# Mutations in a nanobody directed at a plasmid stabilization system protein

Target, a plasmid stabilization system protein or one domain of it: MTWLVNFSAQAEKFLKQQRIPKDIIYRLIQKALMKFRGERININLKKLGGVWEGFYRIRKGKVRIMAEFNFDNASVYIEVIDWRGNAYKS

Starting nanobody (VHH): QLQLVESGGGLVQAGGSLRLSCTASGSMFRMGWFRQGPGKEREFVAVINLATGNTYYVDSVKGRFTISRDNAKNTLYLQMNSLKSEDTAVYYCAALVLTPRGQYTYWGKGTRVTVSS

The site combined a target loop, G50 to G54, with strands carrying F55, E68, N70, Y77, E79 and V80. The nanobody met it with its three complementarity-determining regions (CDRs) and several framework residues. Numbering is sequential along each chain and follows no antibody scheme.

All structures and effects on binding were computed, not measured, and reflect how a structure prediction model judged the interface. Each step was made on the running best and compared with it.

## 1. V47N

V47N came out level with the starting design in the prediction and was not kept. At the edge of CDR2, valine had only grazed target G50, V51 and E53, whereas asparagine hydrogen-bonded to their backbone. Binder Q103 and W107 lost their packing on target V80 and V51, respectively, which may have cancelled the gain.

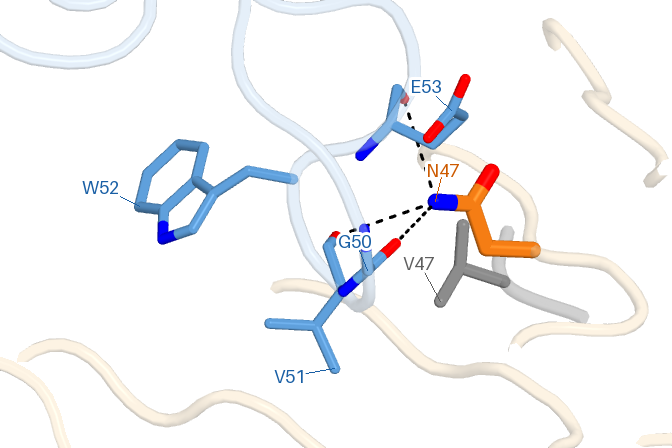
V47N beside target G50, V51, W52 and E53, with the old side chain gray, the new one orange and the target residues blue. Dashes in these pictures mark polar contacts in a single prediction; only those that persist from model to model count as bonds in the text.

## 2. Y56S

Y56S came out behind in the prediction. The tyrosine, just after CDR2, had rested against target E53, G54 and E68 and hydrogen-bonded to E68. Serine hardly reached the loop, and binder N49 lost contact with target F55. A hydroxyl on so short a side chain apparently could not replace the ring's reach.

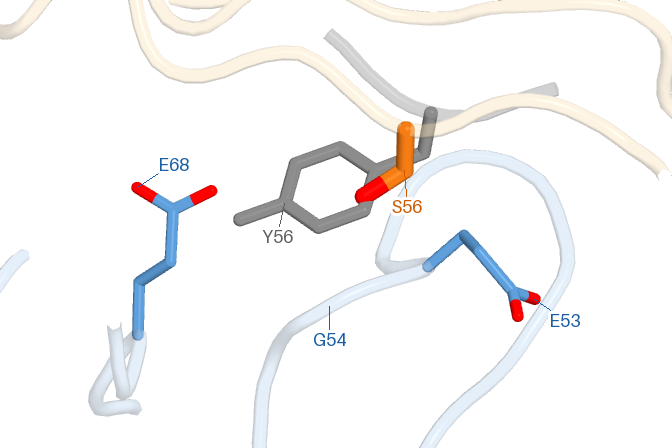
Y56S with target E53, G54 and E68.

## 3. V47I, L98F and T105S

Together, V47I, L98F and T105S put the design behind in the prediction. Binder I47 packed against target V51, and F98 in CDR3 traded target Q10 for W52, E79 and V80. However, S105 lost threonine's bond to the target K89 backbone, and binder F29, F44 and N49 each lost some packing. No single mutation could be blamed.

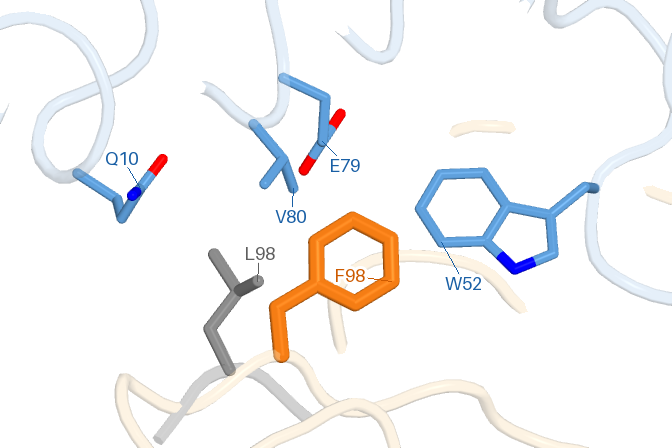
L98F with target Q10, W52, E79 and V80.

## 4. Y56K, G102E and T105R

The variant with Y56K, G102E and T105R came out far behind in the prediction. It could not be placed reliably on the target, so its contacts were unknown. It had given up the tyrosine bonded to target E68 and the threonine bonded to target K89 while adding charged side chains, any of which could have mattered.

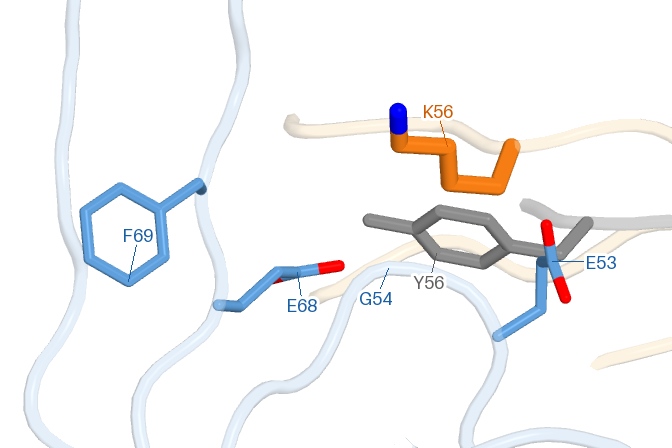
Y56K with target E53, G54, E68 and F69.

## 5. F29N

F29N came out ahead in the prediction and became the running best. In CDR1, phenylalanine had lain against target W52 and E79. Asparagine instead hydrogen-bonded to E79, and an amide is plausibly a better neighbour for a carboxylate than a nonpolar ring. Binder L98 now packed against target W52 and E79, and binder Q103 bonded to W52, although some packing on target V51 and V80 was lost.

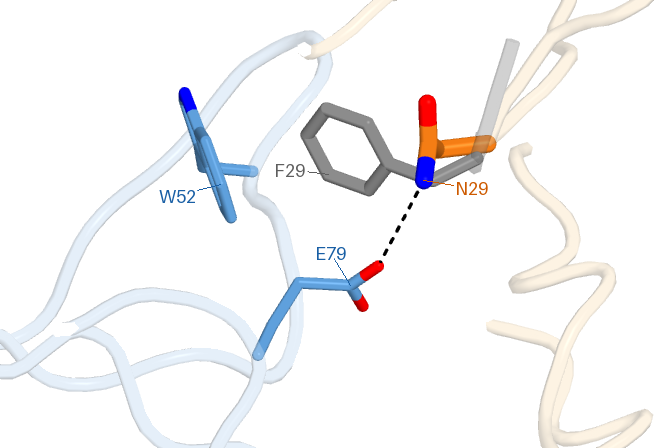
F29N with target W52 and E79.

## 6. N49Y, A51L and Y56R

With N49Y, A51L and Y56R, the design fell far behind in the prediction, and no dependable pose emerged. Binder N49 had hydrogen-bonded to target E68 and E79, A51 had touched target Y77, and Y56 had also bonded to E68. Bulkier or longer side chains may have disrupted this close fit around CDR2.

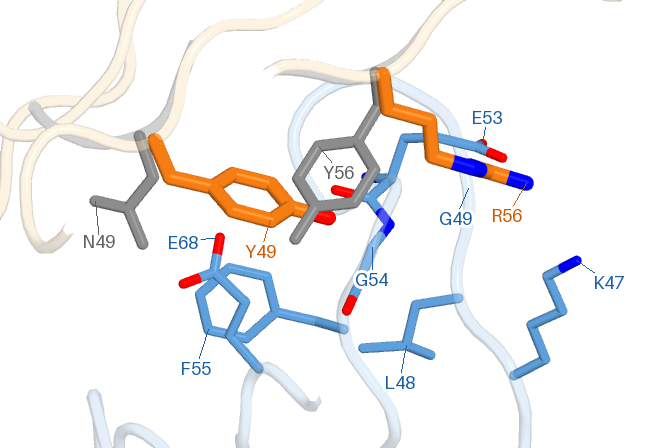
N49Y and Y56R laid onto the earlier design's pose, near target K47, L48, G49, E53, G54, F55 and E68.

## 7. R30Y and N54I

R30Y with N54I came out far behind in the prediction, leaving the binder's placement uncertain. Binder R30 in CDR1 had bonded to the backbone of target V51 and E53 and formed a salt bridge with E68. Binder N54 in CDR2 had bonded to target E68 and N70. Removing both polar partners of E68 was a likely cost.

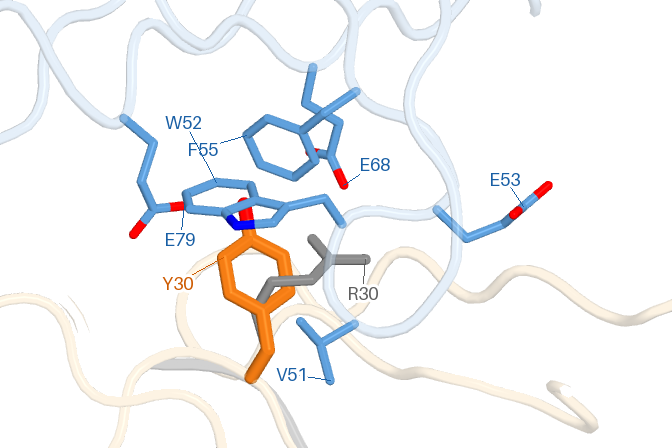
R30Y laid onto the earlier design's pose, with target V51, W52, E53, F55, E68 and E79.

## 8. L96F, L98V and R101G

The CDR3 mutations L96F, L98V and R101G moved the design ahead in the prediction, and all were carried forward. F96 kept contact with target V51 but left W52, while V98 left W52 and lay against target Q10, E79 and V80. G101, replacing an arginine with no steady partner, brushed target Y88.

Binder R30 now packed on target W52 and switched its salt bridge from E68 to E79, giving up its bond to the E53 backbone. This rearrangement may have helped, but the mutations' separate effects were unresolved.

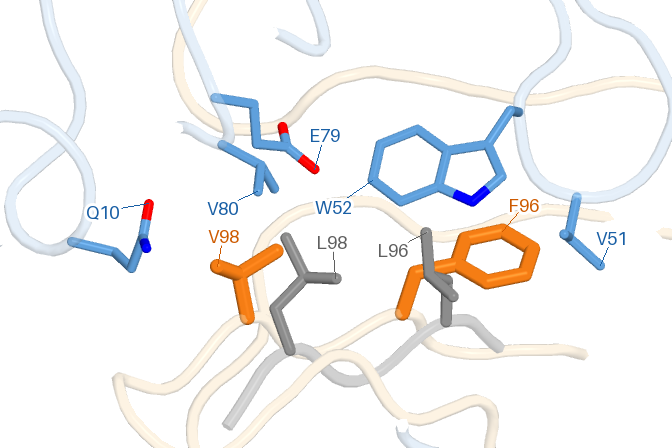
L98V and L96F with target Q10, V51, W52, E79 and V80.

## 9. F96L, Q103F and T105D

F96L, Q103F and T105D left the design far behind in the prediction. Locally, CDR3 gained contacts: L96 recovered target W52, F103 spread over target W52, M66, V80 and Y88, and D105 bonded to target S90. Yet the glutamine's bond to target R64 disappeared, and binder R30 returned from target W52 and E79 to E53 and E68. These changes may have outweighed the added hydrophobic packing.

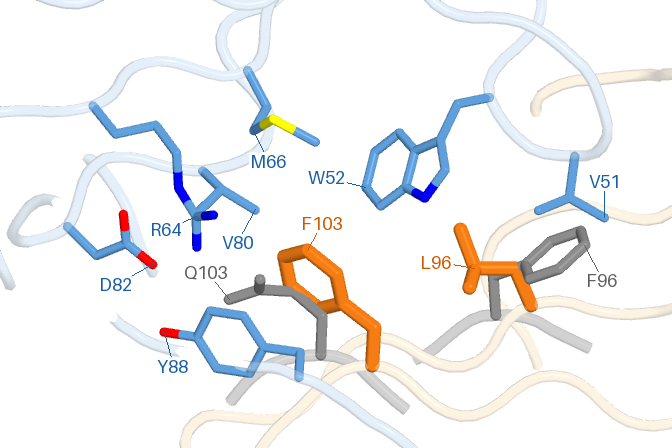
Q103F and F96L with target V51, W52, R64, M66, V80, D82 and Y88.

## 10. F96L, G101D and G102N

The combination of F96L, G101D and G102N came out far behind in the prediction. L96 again reached target W52, but D101 only skimmed target N86 and N102 found no steady partner. Binder V98 shifted from target Q10 and E79 toward W52, and Q103 lost its bond to target R64. Replacing both glycines may have restricted the shape of CDR3.

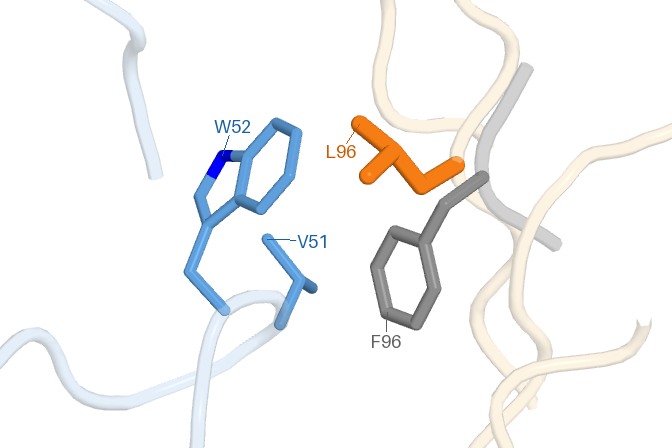
F96L with target V51 and W52.

## 11. Y56H and Y104K

Y56H and Y104K came out ahead in the prediction, giving a new running best. Histidine kept the contact with target G54 and the hydrogen bond to E68, without packing against that glutamate. Binder position 104 had no steady target contact before or after. Binder N49 gained a bond to target E79, and Q103 exchanged target R64 and V80 for a bond to the V51 backbone. The smaller ring may have suited the polar network around E68.

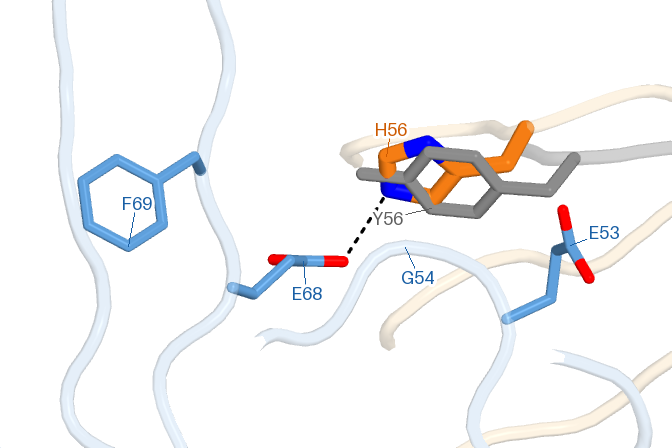
Y56H with target E53, G54, E68 and F69.

## 12. Q103G

Q103G fell behind in the prediction. Glutamine had bonded to the target V51 backbone and rested on W52, whereas glycine merely grazed target Y88. Binder F44, H56 and F96 picked up packing on the target loop, which apparently did not make up for the missing side chain.

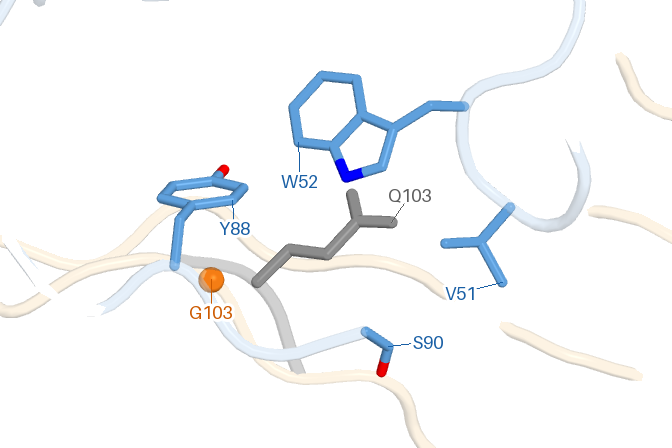
Q103G with target V51, W52, Y88 and S90.

## 13. R30Y, H56F and G101E

The prediction put R30Y, H56F and G101E far behind, with no trustworthy pose. Tyrosine could not reproduce arginine's salt bridge to target E79, nor phenylalanine the histidine's bond to target E68. Glutamate also added negative charge where glycine had lain near target D82. Each was a plausible mismatch with this acidic surface.

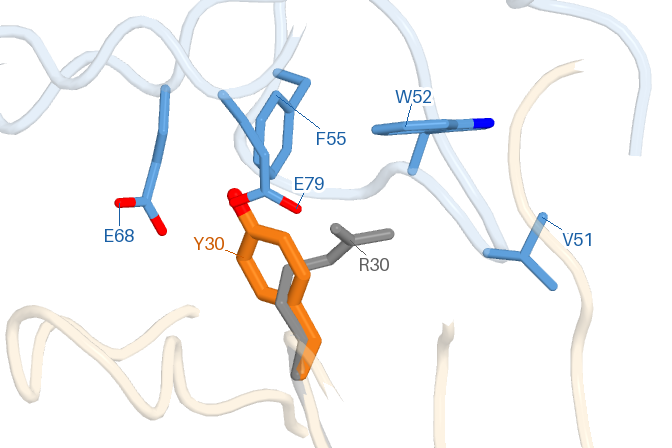
R30Y laid onto the earlier design's pose, with target V51, W52, F55, E68 and E79.

## 14. R30N, G102R and Q103Y

R30N, G102R and Q103Y together came out far behind in the prediction. N30 kept the bond to the target V51 backbone but lost the salt bridge to E79 and the packing on W52, F55 and E79. Y103 left target V51 and W52 for A87 and Y88, while R102 made only glancing contact. Weakening both holds on the target loop probably contributed.

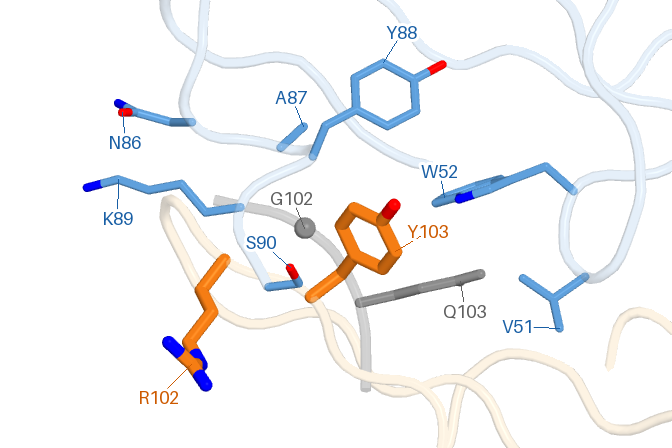
Q103Y and G102R with target V51, W52 and N86 to S90.

## 15. R30N, T52N and G101A

Combining R30N, T52N and G101A sent the design far behind in the prediction, and its pose was unresolved. Besides the arginine, it gave up the CDR2 threonine that had bonded to target E68 and touched Y77. The result fitted an important role for binder R30 without isolating it.

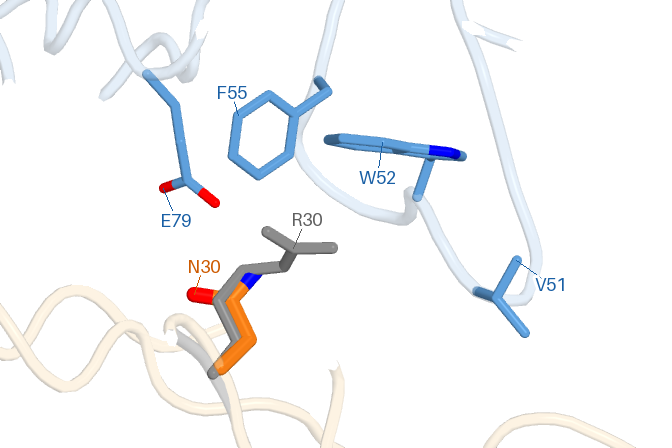
R30N laid onto the earlier design's pose, with target V51, W52, F55 and E79.

## 16. Q103E

Q103E came out behind in the prediction. Glutamate still lay against target W52 but lost the bond to the V51 backbone. The two side chains are nearly the same shape, so the cost probably came from exchanging a hydrogen-bond donor for a negative charge near an acidic site.

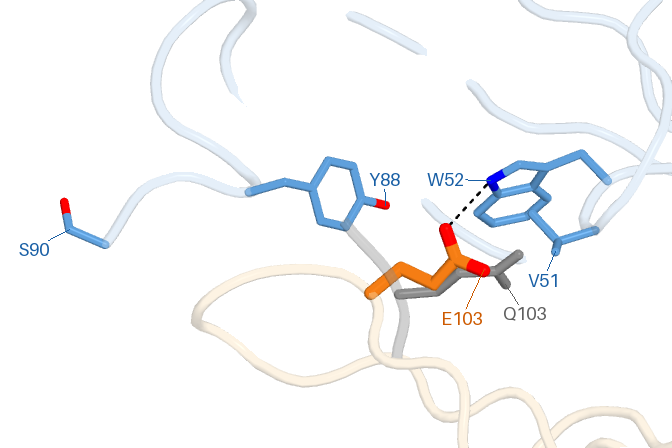
Q103E with target V51, W52, Y88 and S90.

## 17. F96S, G101D and G102R

The design carrying F96S, G101D and G102R ended up behind in the prediction. S96 still touched target V51, while neither charged residue found a firm partner. Binder V98 moved from target E79 and V80 to W52, and Q103 lost its bond to the target V51 backbone, suggesting a less favorable CDR3 arrangement.

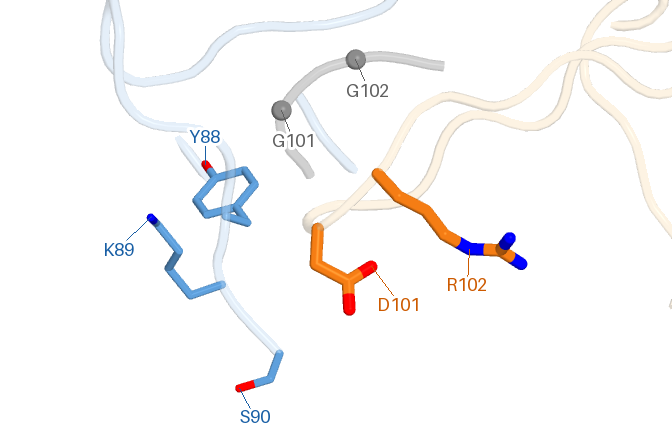
G101D and G102R with target Y88, K89 and S90, the old binder laid onto the new pose.

## 18. H56Y

The reversion H56Y came out behind in the prediction. Tyrosine kept the contact with target G54 and the bond to E68 and added packing on E68, so the contacts did not explain the result. Because binder K104 stayed in place, this step isolated a predicted preference for histidine at position 56.

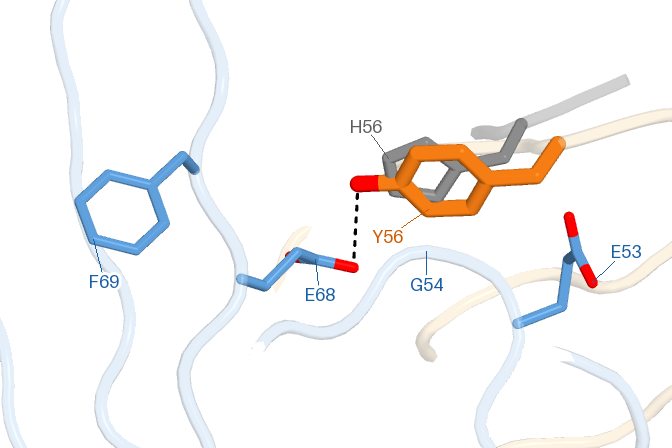
H56Y with target E53, G54, E68 and F69.

## 19. A51G and N54R

A51G with N54R landed far behind in the prediction. Glycine lost alanine's contact with target Y77. Arginine kept a bond to target N70 and formed a salt bridge with D72, but binder positions 52 and 54 both stopped hydrogen-bonding to target E68. The new charge pair apparently could not offset these losses.

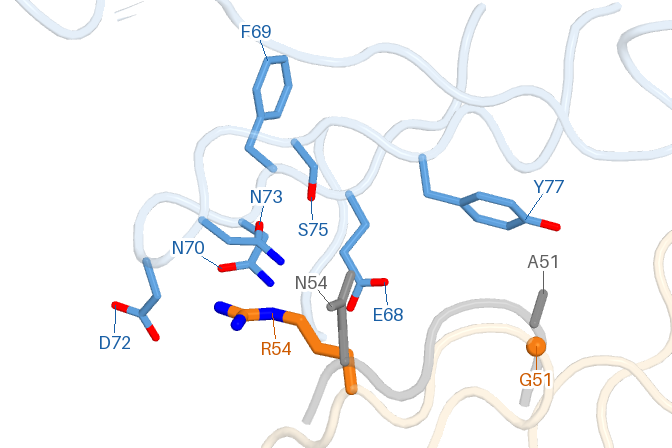
N54R and A51G with target residues including E68, N70, D72 and Y77.

## The resulting design and the target's preferences

The best design overall came from step 11: QLQLVESGGGLVQAGGSLRLSCTASGSMNRMGWFRQGPGKEREFVAVINLATGNTHYVDSVKGRFTISRDNAKNTLYLQMNSLKSEDTAVYYCAAFVVTPGGQKTYWGKGTRVTVSS

It carried F29N, Y56H, L96F, L98V, R101G and Y104K, and came out far ahead of the start in the prediction, with a confidently modelled interface.

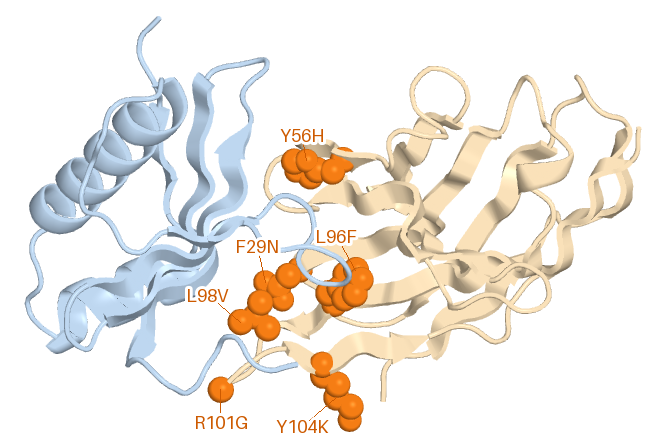
The whole final complex, with the target pale blue, the binder pale orange and the side chains that differ from the start as orange spheres.

The predictions favored a binder that surrounds target E68 with compact hydrogen-bond donors, here N49, T52, N54 and H56, with A51 against target Y77. At position 56, histidine was preferred to tyrosine, and tyrosine to serine. Binder R30 linked the target loop to E79, and every variant lacking it fell far behind, although it was never mutated alone. At binder position 29, asparagine was preferred to phenylalanine, though its bond to target E79 did not persist in the final design.

At binder position 103, the predictions favored glutamine, which could both cover target W52 and bond to the V51 backbone. Hydrophobic side chains completed the interface: binder F34, F44 and F96 on the target loop, and V98 against target E79 and V80.

The predictions argued against glycine or glutamate at binder position 103. On the weaker evidence of combined mutations, they also disfavored aromatics there, lysine or arginine at 56, bulky replacements in CDR2, and loss of the glycines at 101 and 102. Extra packing or a new salt bridge generally did not help when it came at the expense of the polar contacts with target V51, E68 and E79.